User: The target is a C_GCAxxG_C_C family redox protein from Bacillota, with this sequence: MENTTRAEQAVEYKRKCNCAQAVLLAFAPELGKSKEELMAVSSGFGSGMGGMEGTCGAFCGAVMALGMLNKSDKPSKMIAKDMMQEFKEMSGATICGDLKGIKTGKMLCSCDDCVRHGVEVLEKRLAEL

The starting binder is this nanobody: EVQLLESGGGEVQPGGSLRLSCAASGFTVSDDMMHWYRQAPGKQREWVSTIDDDGGTLYAESVKGRFTISRDNAKNTLYLQMSSLRAEDTAVYYCARSLNSGPNEIVWGQGTLVTVKP

Backbone model:
């Protein structure tokens, strides 16, 4: 019996890969894809797409998983829009560099918490269909 | 106890080079995002460069192509190799850490002074 949440499993994956990969791998049982495929498709999203100017990689990983798991009639982009608003409320921003406080010197959300929040916003939407 | 100790600052001629070091203790430098910042006299602190936990690097436009951030995991040390130094690079340089977990704070070193003589 696993006593670790999916969010904490993703944080453990983050020790060995980028945050987009970590979130995506946490949903691997449901995705039915090999680890190699999941690592490859998410590989470019770490560090805000390499320059910290892009959208948080943890959130991007959640959106990739959403696209593969959404069996409902609701377009994935509309679900992702709601997820992004919730992620922003939980984390304080959506852009990697803003979350890490690069320009301000004031971090809004740690990497591990961003990974937790990415998993949690997706889990919430999947429970709603 | 977490500590960041910068060294390697000094005086240098324009066009010269220096390597700054930041010895870390109480954590592993490859586990967190590590940064260099600088503060010139009378100016606000300015971000210089970042290396993230998976090795990705980023540079401020003003230093791109002249400065290189790196780390040595065996020595638990962060580096900034500076070349083609200019008078406007004169500043106190700070090593900094963004935690992957725990408080939403950046942890700062005490700084090392770099002076590029006119």
């Amino acid at each position: 019996m696993e006593n670790t949440t999916r969010a904490e499993q993703a944080v453990e994956y983050k020790r060995k890969c980028n945050c987009a990969q970590a979130v995506l791998l946490a949903f691997a049982p449901e995705l039915g894809k090999s680890k190699e495929e999941l690592m490859a498709v998410s590989s470019g999203f770490g560090s805000g797409m390499g320059g910290m100017e892009g959208t948080c990689g943890a959130f991007c990983g959640a959106v990739m998983a959403l696209g593969m798991l959404n069996k409902s009639d609701k377009p994935s982009k509309m679900i992702a829009k709601d997820m992004m608003q919730e992620f922003k409320e939980m984390s304080g921003a959506t852009i990697c560099g803003d979350l890490k406080g690069i320009k301000t010197g004031k971090m809004l959300c740690s990497c591990d918490d961003c990974v937790r929040h990415g998993v949690e916003v997706l889990e919430k939407r999947l429970a709603e269909l | 106890e977490v500590q960041l100790l910068e060294s390697g600052g000094g005086e240098v001629q324009p066009g010269g080079s220096l390597r700054l070091s930041c010895a870390a203790s109480g954590f592993t430098v490859s586990d967190d995002m590590m940064h260099w910042y600088r503060q010139a006299p009378g100016k606000q602190r300015e971000w210089v460069s970042t290396i993230d936990d998976d090795g990705g690097t980023l540079y401020a436009e003003s230093v791109k192509g002249r400065f290189t951030i790196s780390r040595d995991n065996a020595k638990n040390t962060l580096y900034l190799q500076m070349s083609s130094l200019r008078a406007e690079d004169t500043a106190v340089y700070y090593c900094a850490r963004s935690l992957n977990s725990g408080p939403n704070e950046i942890v700062w070193g005490q700084g090392t002074l770099v002076t590029v003589k006119p």

Where is the site?

Expert: It spans helices and loops, mainly around target Lys14, Ser47 to Met52, and Lys100 to Asp112. Numbering is sequential along each chain, without an antibody scheme. All structures and effects on binding here are computed by a model, not measured.

User: What does p.Asn100Tyr do in the binder's CDR3?

Expert: It is predicted to weaken binding. Binder Asn100 rests against target Cys111 and forms a backbone-to-backbone hydrogen bond with Asp112. The mutant cannot be placed reliably, so its contacts offer no explanation. The starting design remains the parent, meaning the best so far.

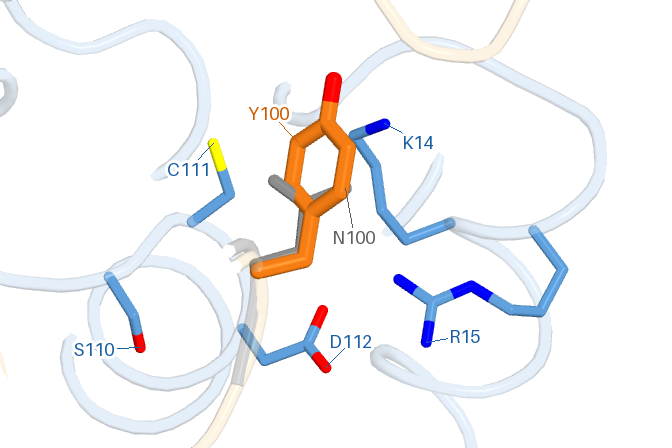
Close-up of p.Asn100Tyr near target Cys111 and Asp112, with the old side chain gray, the new one orange and target residues blue. Throughout, dashed lines are the polar contacts of just the one model drawn; some don't hold up in repeat predictions, and the text doesn't count them.

User: And p.Leu99Tyr/p.Ser101Thr, on either side of it?

Expert: This mutant scores below the parent and is dropped. Binder Leu99 only grazes target Met107, Ser110 and Cys111, while Ser101 lies against target Asp112. Both substitutions add bulk, but the new pose is uncertain and neither can be blamed alone.

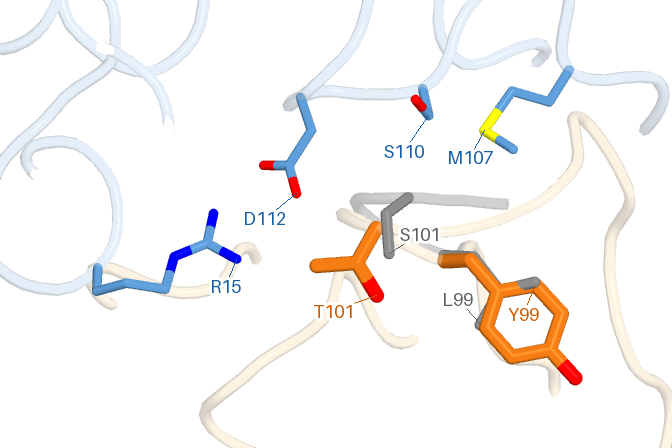
The p.Leu99Tyr/p.Ser101Thr substitutions beside target Met107, Ser110 and Asp112.

User: What about p.Asp54Tyr/p.Ile106Asp?

Expert: Predicted binding is far weaker, so the parent stays. In CDR2, Asp54 skims target Asn18 and Ser47; in CDR3, Ile106 sits against target Gly105. Crowding by tyrosine or burial of a charge could be costly, but there is no dependable pose to show either.

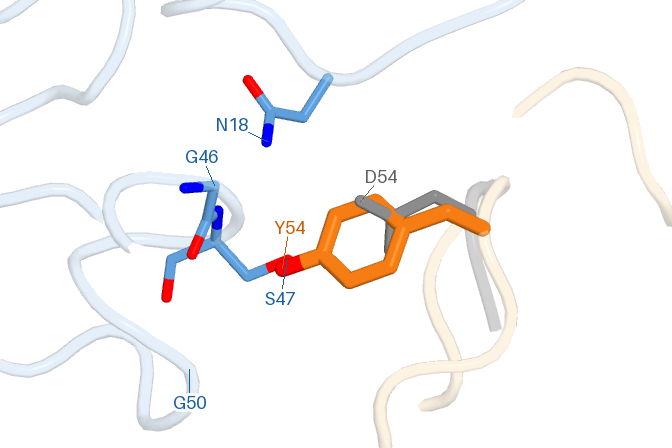
The p.Asp54Tyr substitution, overlaid on the parent's pose, near target Asn18 and Ser47.

User: How does p.Asn100Leu fare?

Expert: It is inferior by the score and is discarded. Its placement is unclear, as is the fate of the contacts with target Cys111 and Asp112. Since leucine and tyrosine both fall short, asparagine's compact polar amide may suit this spot.

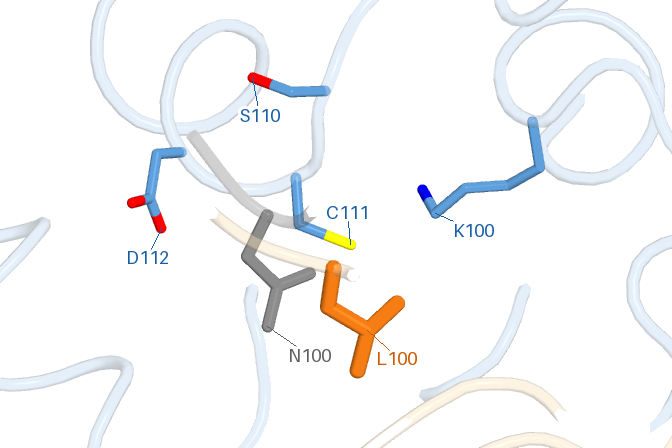
The p.Asn100Leu substitution among target Ser110, Cys111 and Asp112.

User: What happens with p.Leu99Ser?

Expert: It is predicted to strengthen binding, and this mutant becomes the parent. Serine keeps leucine's faint contact with target Met107 and Ser110, though not Cys111. Elsewhere, binder Tyr37 gains a hydrogen bond to the backbone of target Gly101, and binder Ile106 reaches target Met107. A smaller side chain may let CDR3 settle more comfortably.

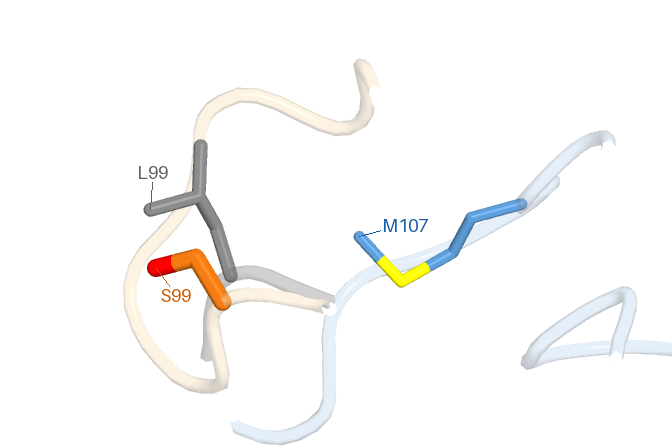
The p.Leu99Ser substitution beside target Met107.

User: And p.Asn104Ile, further along CDR3?

Expert: It is predicted to be harmless but brings no gain, so it is not kept. Binder Asn104 contacts target Met107 and Cys109 and hydrogen-bonds to the backbone of Leu108 and Ser110. Isoleucine retains only Met107, and binder Tyr37 loses its bond to target Gly101 and its packing against Ile102. Hydrophobic contact with the methionine may offset those losses.

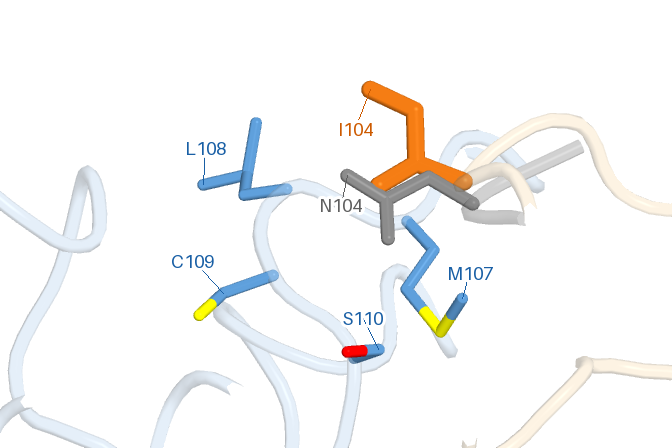
The p.Asn104Ile substitution along target Met107 to Ser110.

User: What does p.Leu58Trp/p.Ser99Tyr do?

Expert: The pair is predicted to be harmful, and the parent stands. In CDR2, Leu58 covers target Gly51 and Met52, whereas tryptophan meets Ser47, Gly50 and Met52. Binder Tyr99 makes only glancing contacts, and binder Asn100 loses a backbone hydrogen bond with target Cys111. The added bulk may displace CDR3.

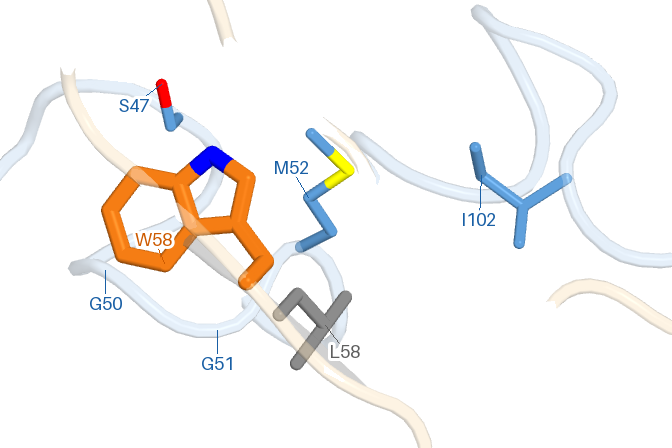
The p.Leu58Trp substitution near target Ser47, Gly50, Gly51 and Met52.

User: How about p.Met33Asn/p.Asn104Leu?

Expert: This mutant scores above the parent and replaces it. In CDR1, Met33 lies against target Met52 and Lys100, while asparagine just brushes Lys100 and Cys111. Binder Leu104 gives up hydrogen bonds to the target backbone but fits along Met107, Leu108 and Cys109, a plausible hydrophobic match. Binder Leu58 also reaches target Glu53, and binder Ser98 replaces Ile106 against target Met107. Neither substitution can take sole credit.

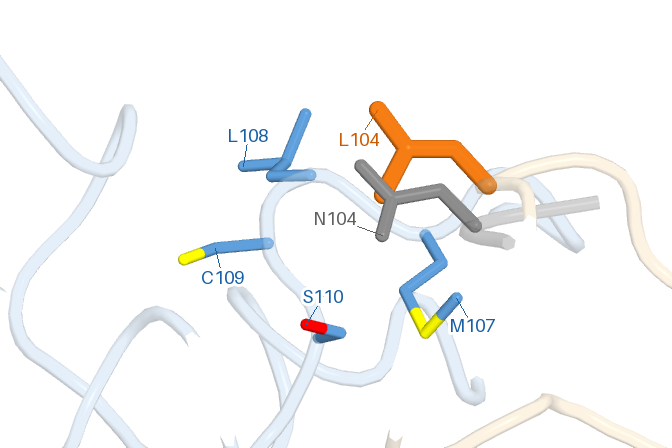
The p.Asn104Leu substitution beside target Met107, Leu108 and Cys109.

User: What comes of p.Asp52Glu/p.Pro103Lys?

Expert: It is predicted to weaken binding greatly and is dropped. Like Asp52, binder Glu52 hydrogen-bonds to target Ser47, but it trades contact with Met52 for a salt bridge to Lys100. Binder position 103 hardly reaches target Met107 either way, and binder Asn100 loses its backbone bond with target Cys111. A longer acid, or losing proline's rigidity, may unsettle the loops.

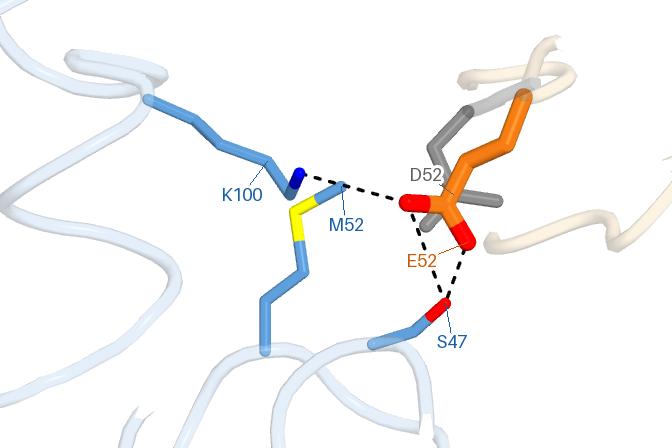
The p.Asp52Glu substitution among target Ser47, Met52 and Lys100.

User: And p.Ser99Arg/p.Leu104Trp?

Expert: Predicted binding is about the same, so the parent stays. Binder Arg99 only grazes target Met107, while Trp104 keeps that methionine but leaves target Leu108 and Cys109 for Gly105. Binder Asp52 gains packing and a salt bridge with target Lys100. That may be balanced by binder Tyr37 losing its bond to target Ile102, and binder Leu58 leaving target Gly51 and Met52.

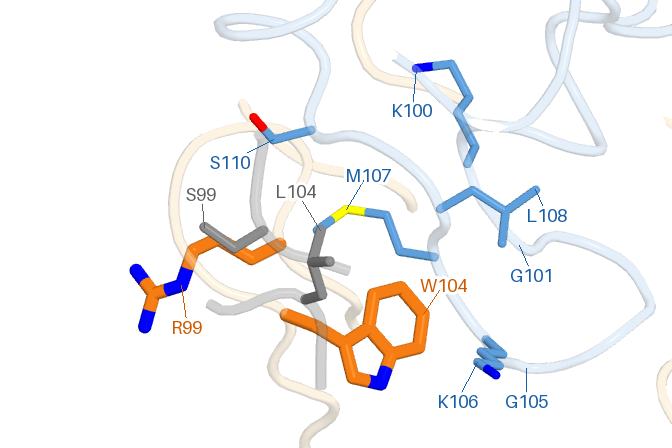
The p.Ser99Arg/p.Leu104Trp substitutions near target Gly105, Met107 and Leu108.

User: What about p.Asp52Glu/p.Leu104Val?

Expert: It scores below the parent and is set aside. Binder Glu52 again swaps target Met52 for a salt bridge with Lys100, and the shorter Val104 misses target Leu108. Despite new contacts elsewhere, binder Thr50 leaves target Met52 and binder Asn100 loses its bond with target Cys111. Glutamate is now a suspect, though it is not tested alone.

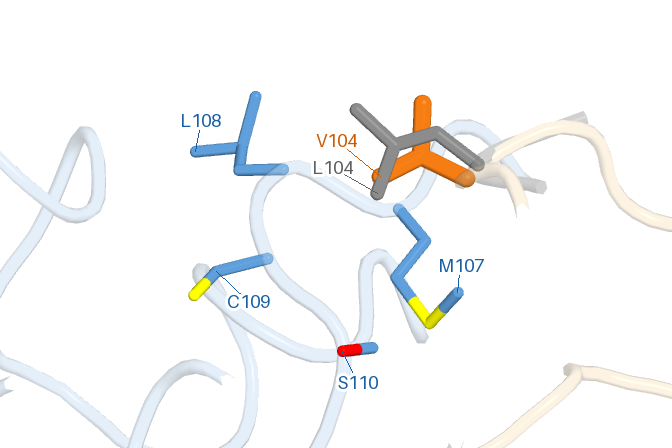
The p.Leu104Val substitution along target Met107 to Ser110.

User: How does p.Leu104Phe/p.Ile106Gln compare?

Expert: It is inferior by the score, leaving the parent in place. Binder Phe104 meets target Cys109 and Ser110 but abandons Met107 and Leu108. Binder Gln106 keeps target Gly105 without Lys106, and binder Ser98 also leaves target Met107. Poorer coverage of that methionine may be the cost.

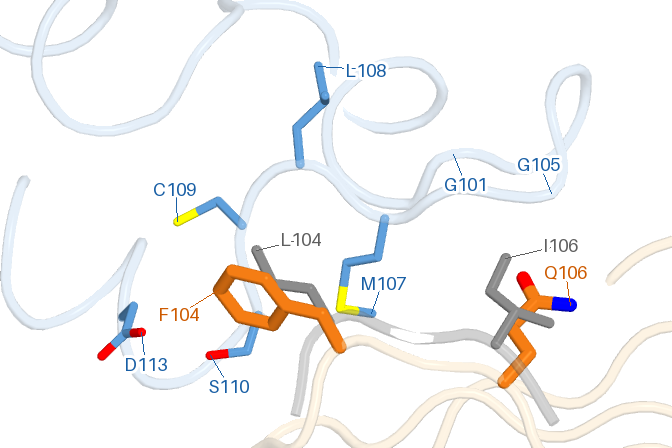
The p.Leu104Phe/p.Ile106Gln substitutions near target Gly105, Met107 and Cys109.

User: And p.Thr50Glu/p.Leu58His, both in CDR2?

Expert: Predicted binding is much weaker, and neither is kept. Binder Thr50 touches target Met52 and Ile102; glutamate keeps Met52 and forms a salt bridge with Lys100. Binder His58 leaves target Gly51, Met52 and Glu53 to hydrogen-bond with Ser47 and Gly50, while binder Asn100 loses hold of target Cys111. The new polar links apparently cannot repay the lost packing and the cost of shedding water.

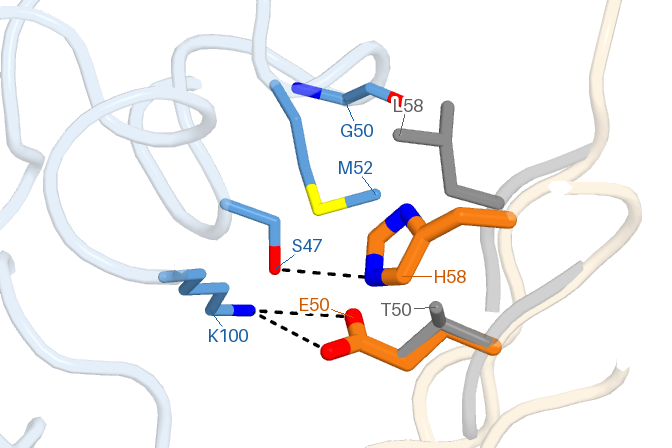
The p.Thr50Glu/p.Leu58His substitutions near target Ser47, Gly50, Met52 and Lys100, with the parent overlaid on the new pose.

User: What does p.Asn33Trp/p.Gly56Met do?

Expert: The pair is predicted to be helpful and is carried forward. Where binder Asn33 scarcely reaches the target, tryptophan lies against Ser47, Met52, Lys100 and Cys111. In CDR2, Met56 turns glycine's faint contact with target Gly50 into packing. Binder Trp47 replaces Thr50 against target Met52, although some packing with Glu53 and Cys111 is lost elsewhere. The broad indole ring plausibly fills empty space, but the two substitutions are not separated here.

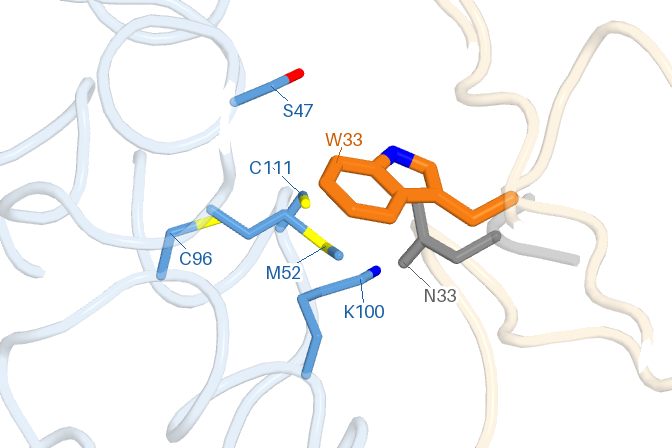
The p.Asn33Trp substitution among target Ser47, Met52, Lys100 and Cys111.

User: How about p.Leu58Val/p.Ser99Trp?

Expert: It is predicted to weaken binding, so the parent stands. Binder Val58 retains target Gly51 and Met52, and Trp99, like serine, only skims target Lys100, Met107 and Ser110. Binder Thr50 and Ser101 even gain packing, so the contacts do not explain the drop.

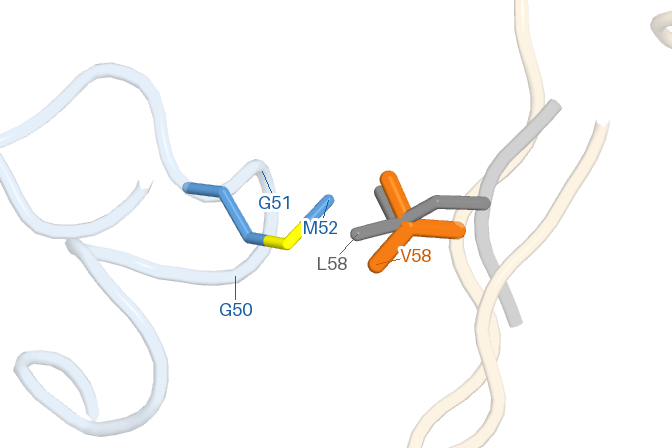
The p.Leu58Val substitution beside target Gly50, Gly51 and Met52.

User: And p.Met56Gly/p.Leu58Lys?

Expert: It scores about level with the parent, which is retained. Binder Gly56 loses target Gly50, while Lys58 keeps leucine's contacts with target Gly51 and Met52, presumably through its hydrocarbon stem. This suggests binder Trp33 matters more than Met56, unless lysine is compensating.

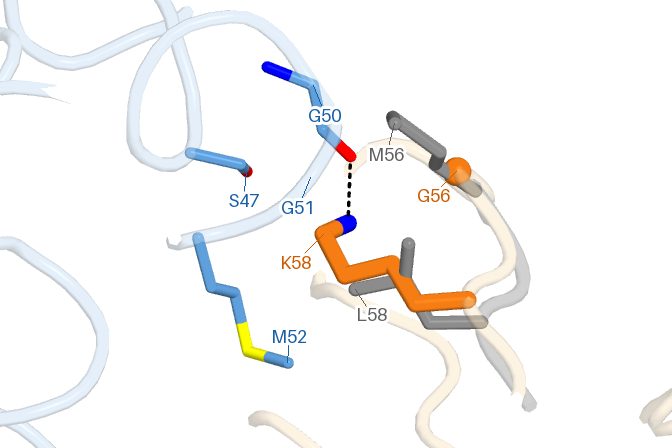
The p.Met56Gly/p.Leu58Lys substitutions near target Gly50, Gly51 and Met52.

User: Which design ranks highest overall?

Expert: The one carrying p.Met33Trp/p.Gly56Met/p.Leu99Ser/p.Asn104Leu relative to the start: EVQLLESGGGEVQPGGSLRLSCAASGFTVSDDWMHWYRQAPGKQREWVSTIDDDGMTLYAESVKGRFTISRDNAKNTLYLQMSSLRAEDTAVYYCARSSNSGPLEIVWGQGTLVTVKP

Its predicted binding is far stronger than the starting design's, with moderate confidence in the modelled interface.

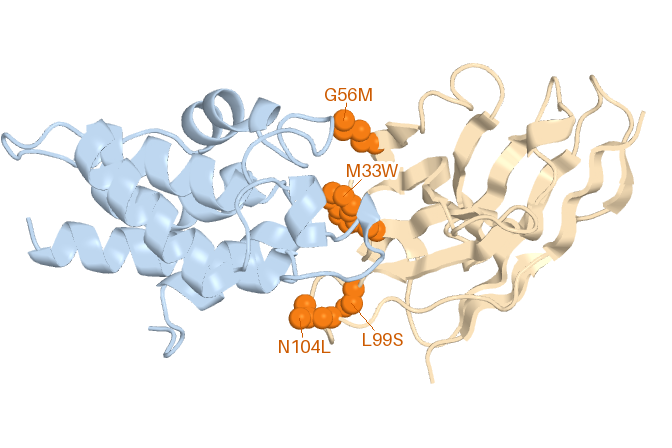
The whole final complex, with the target pale blue, the binder pale orange and side chains that differ from the start as orange spheres.

User: So what does this target want from a binder?

Expert: The predictions favor hydrophobic cover over two patches. Around target Met52, that means a broad aromatic at binder position 33, supported by framework Trp47 and a leucine or similarly long aliphatic stem at 58. Along target Met107 to Cys109, it means leucine at binder 104, though other residues are tolerated, with Ile106 beside target Gly105. A small serine suits binder 99, while methionine at 56 appears optional.

The favored design also keeps its polar anchors: binder Asp52 to target Ser47, binder Asp53 to target Lys14, binder Tyr37 to the backbone of target Ile102, and the backbone of binder Asn100 to target Ser110 and Asp112.

The predictions argue against leucine or tyrosine at binder 100. More tentatively, because these come only in pairs, they disfavor aromatics at 58 or 99, glutamate at 50 or 52, and polar replacements at 106. An added salt bridge does not by itself ensure stronger predicted binding.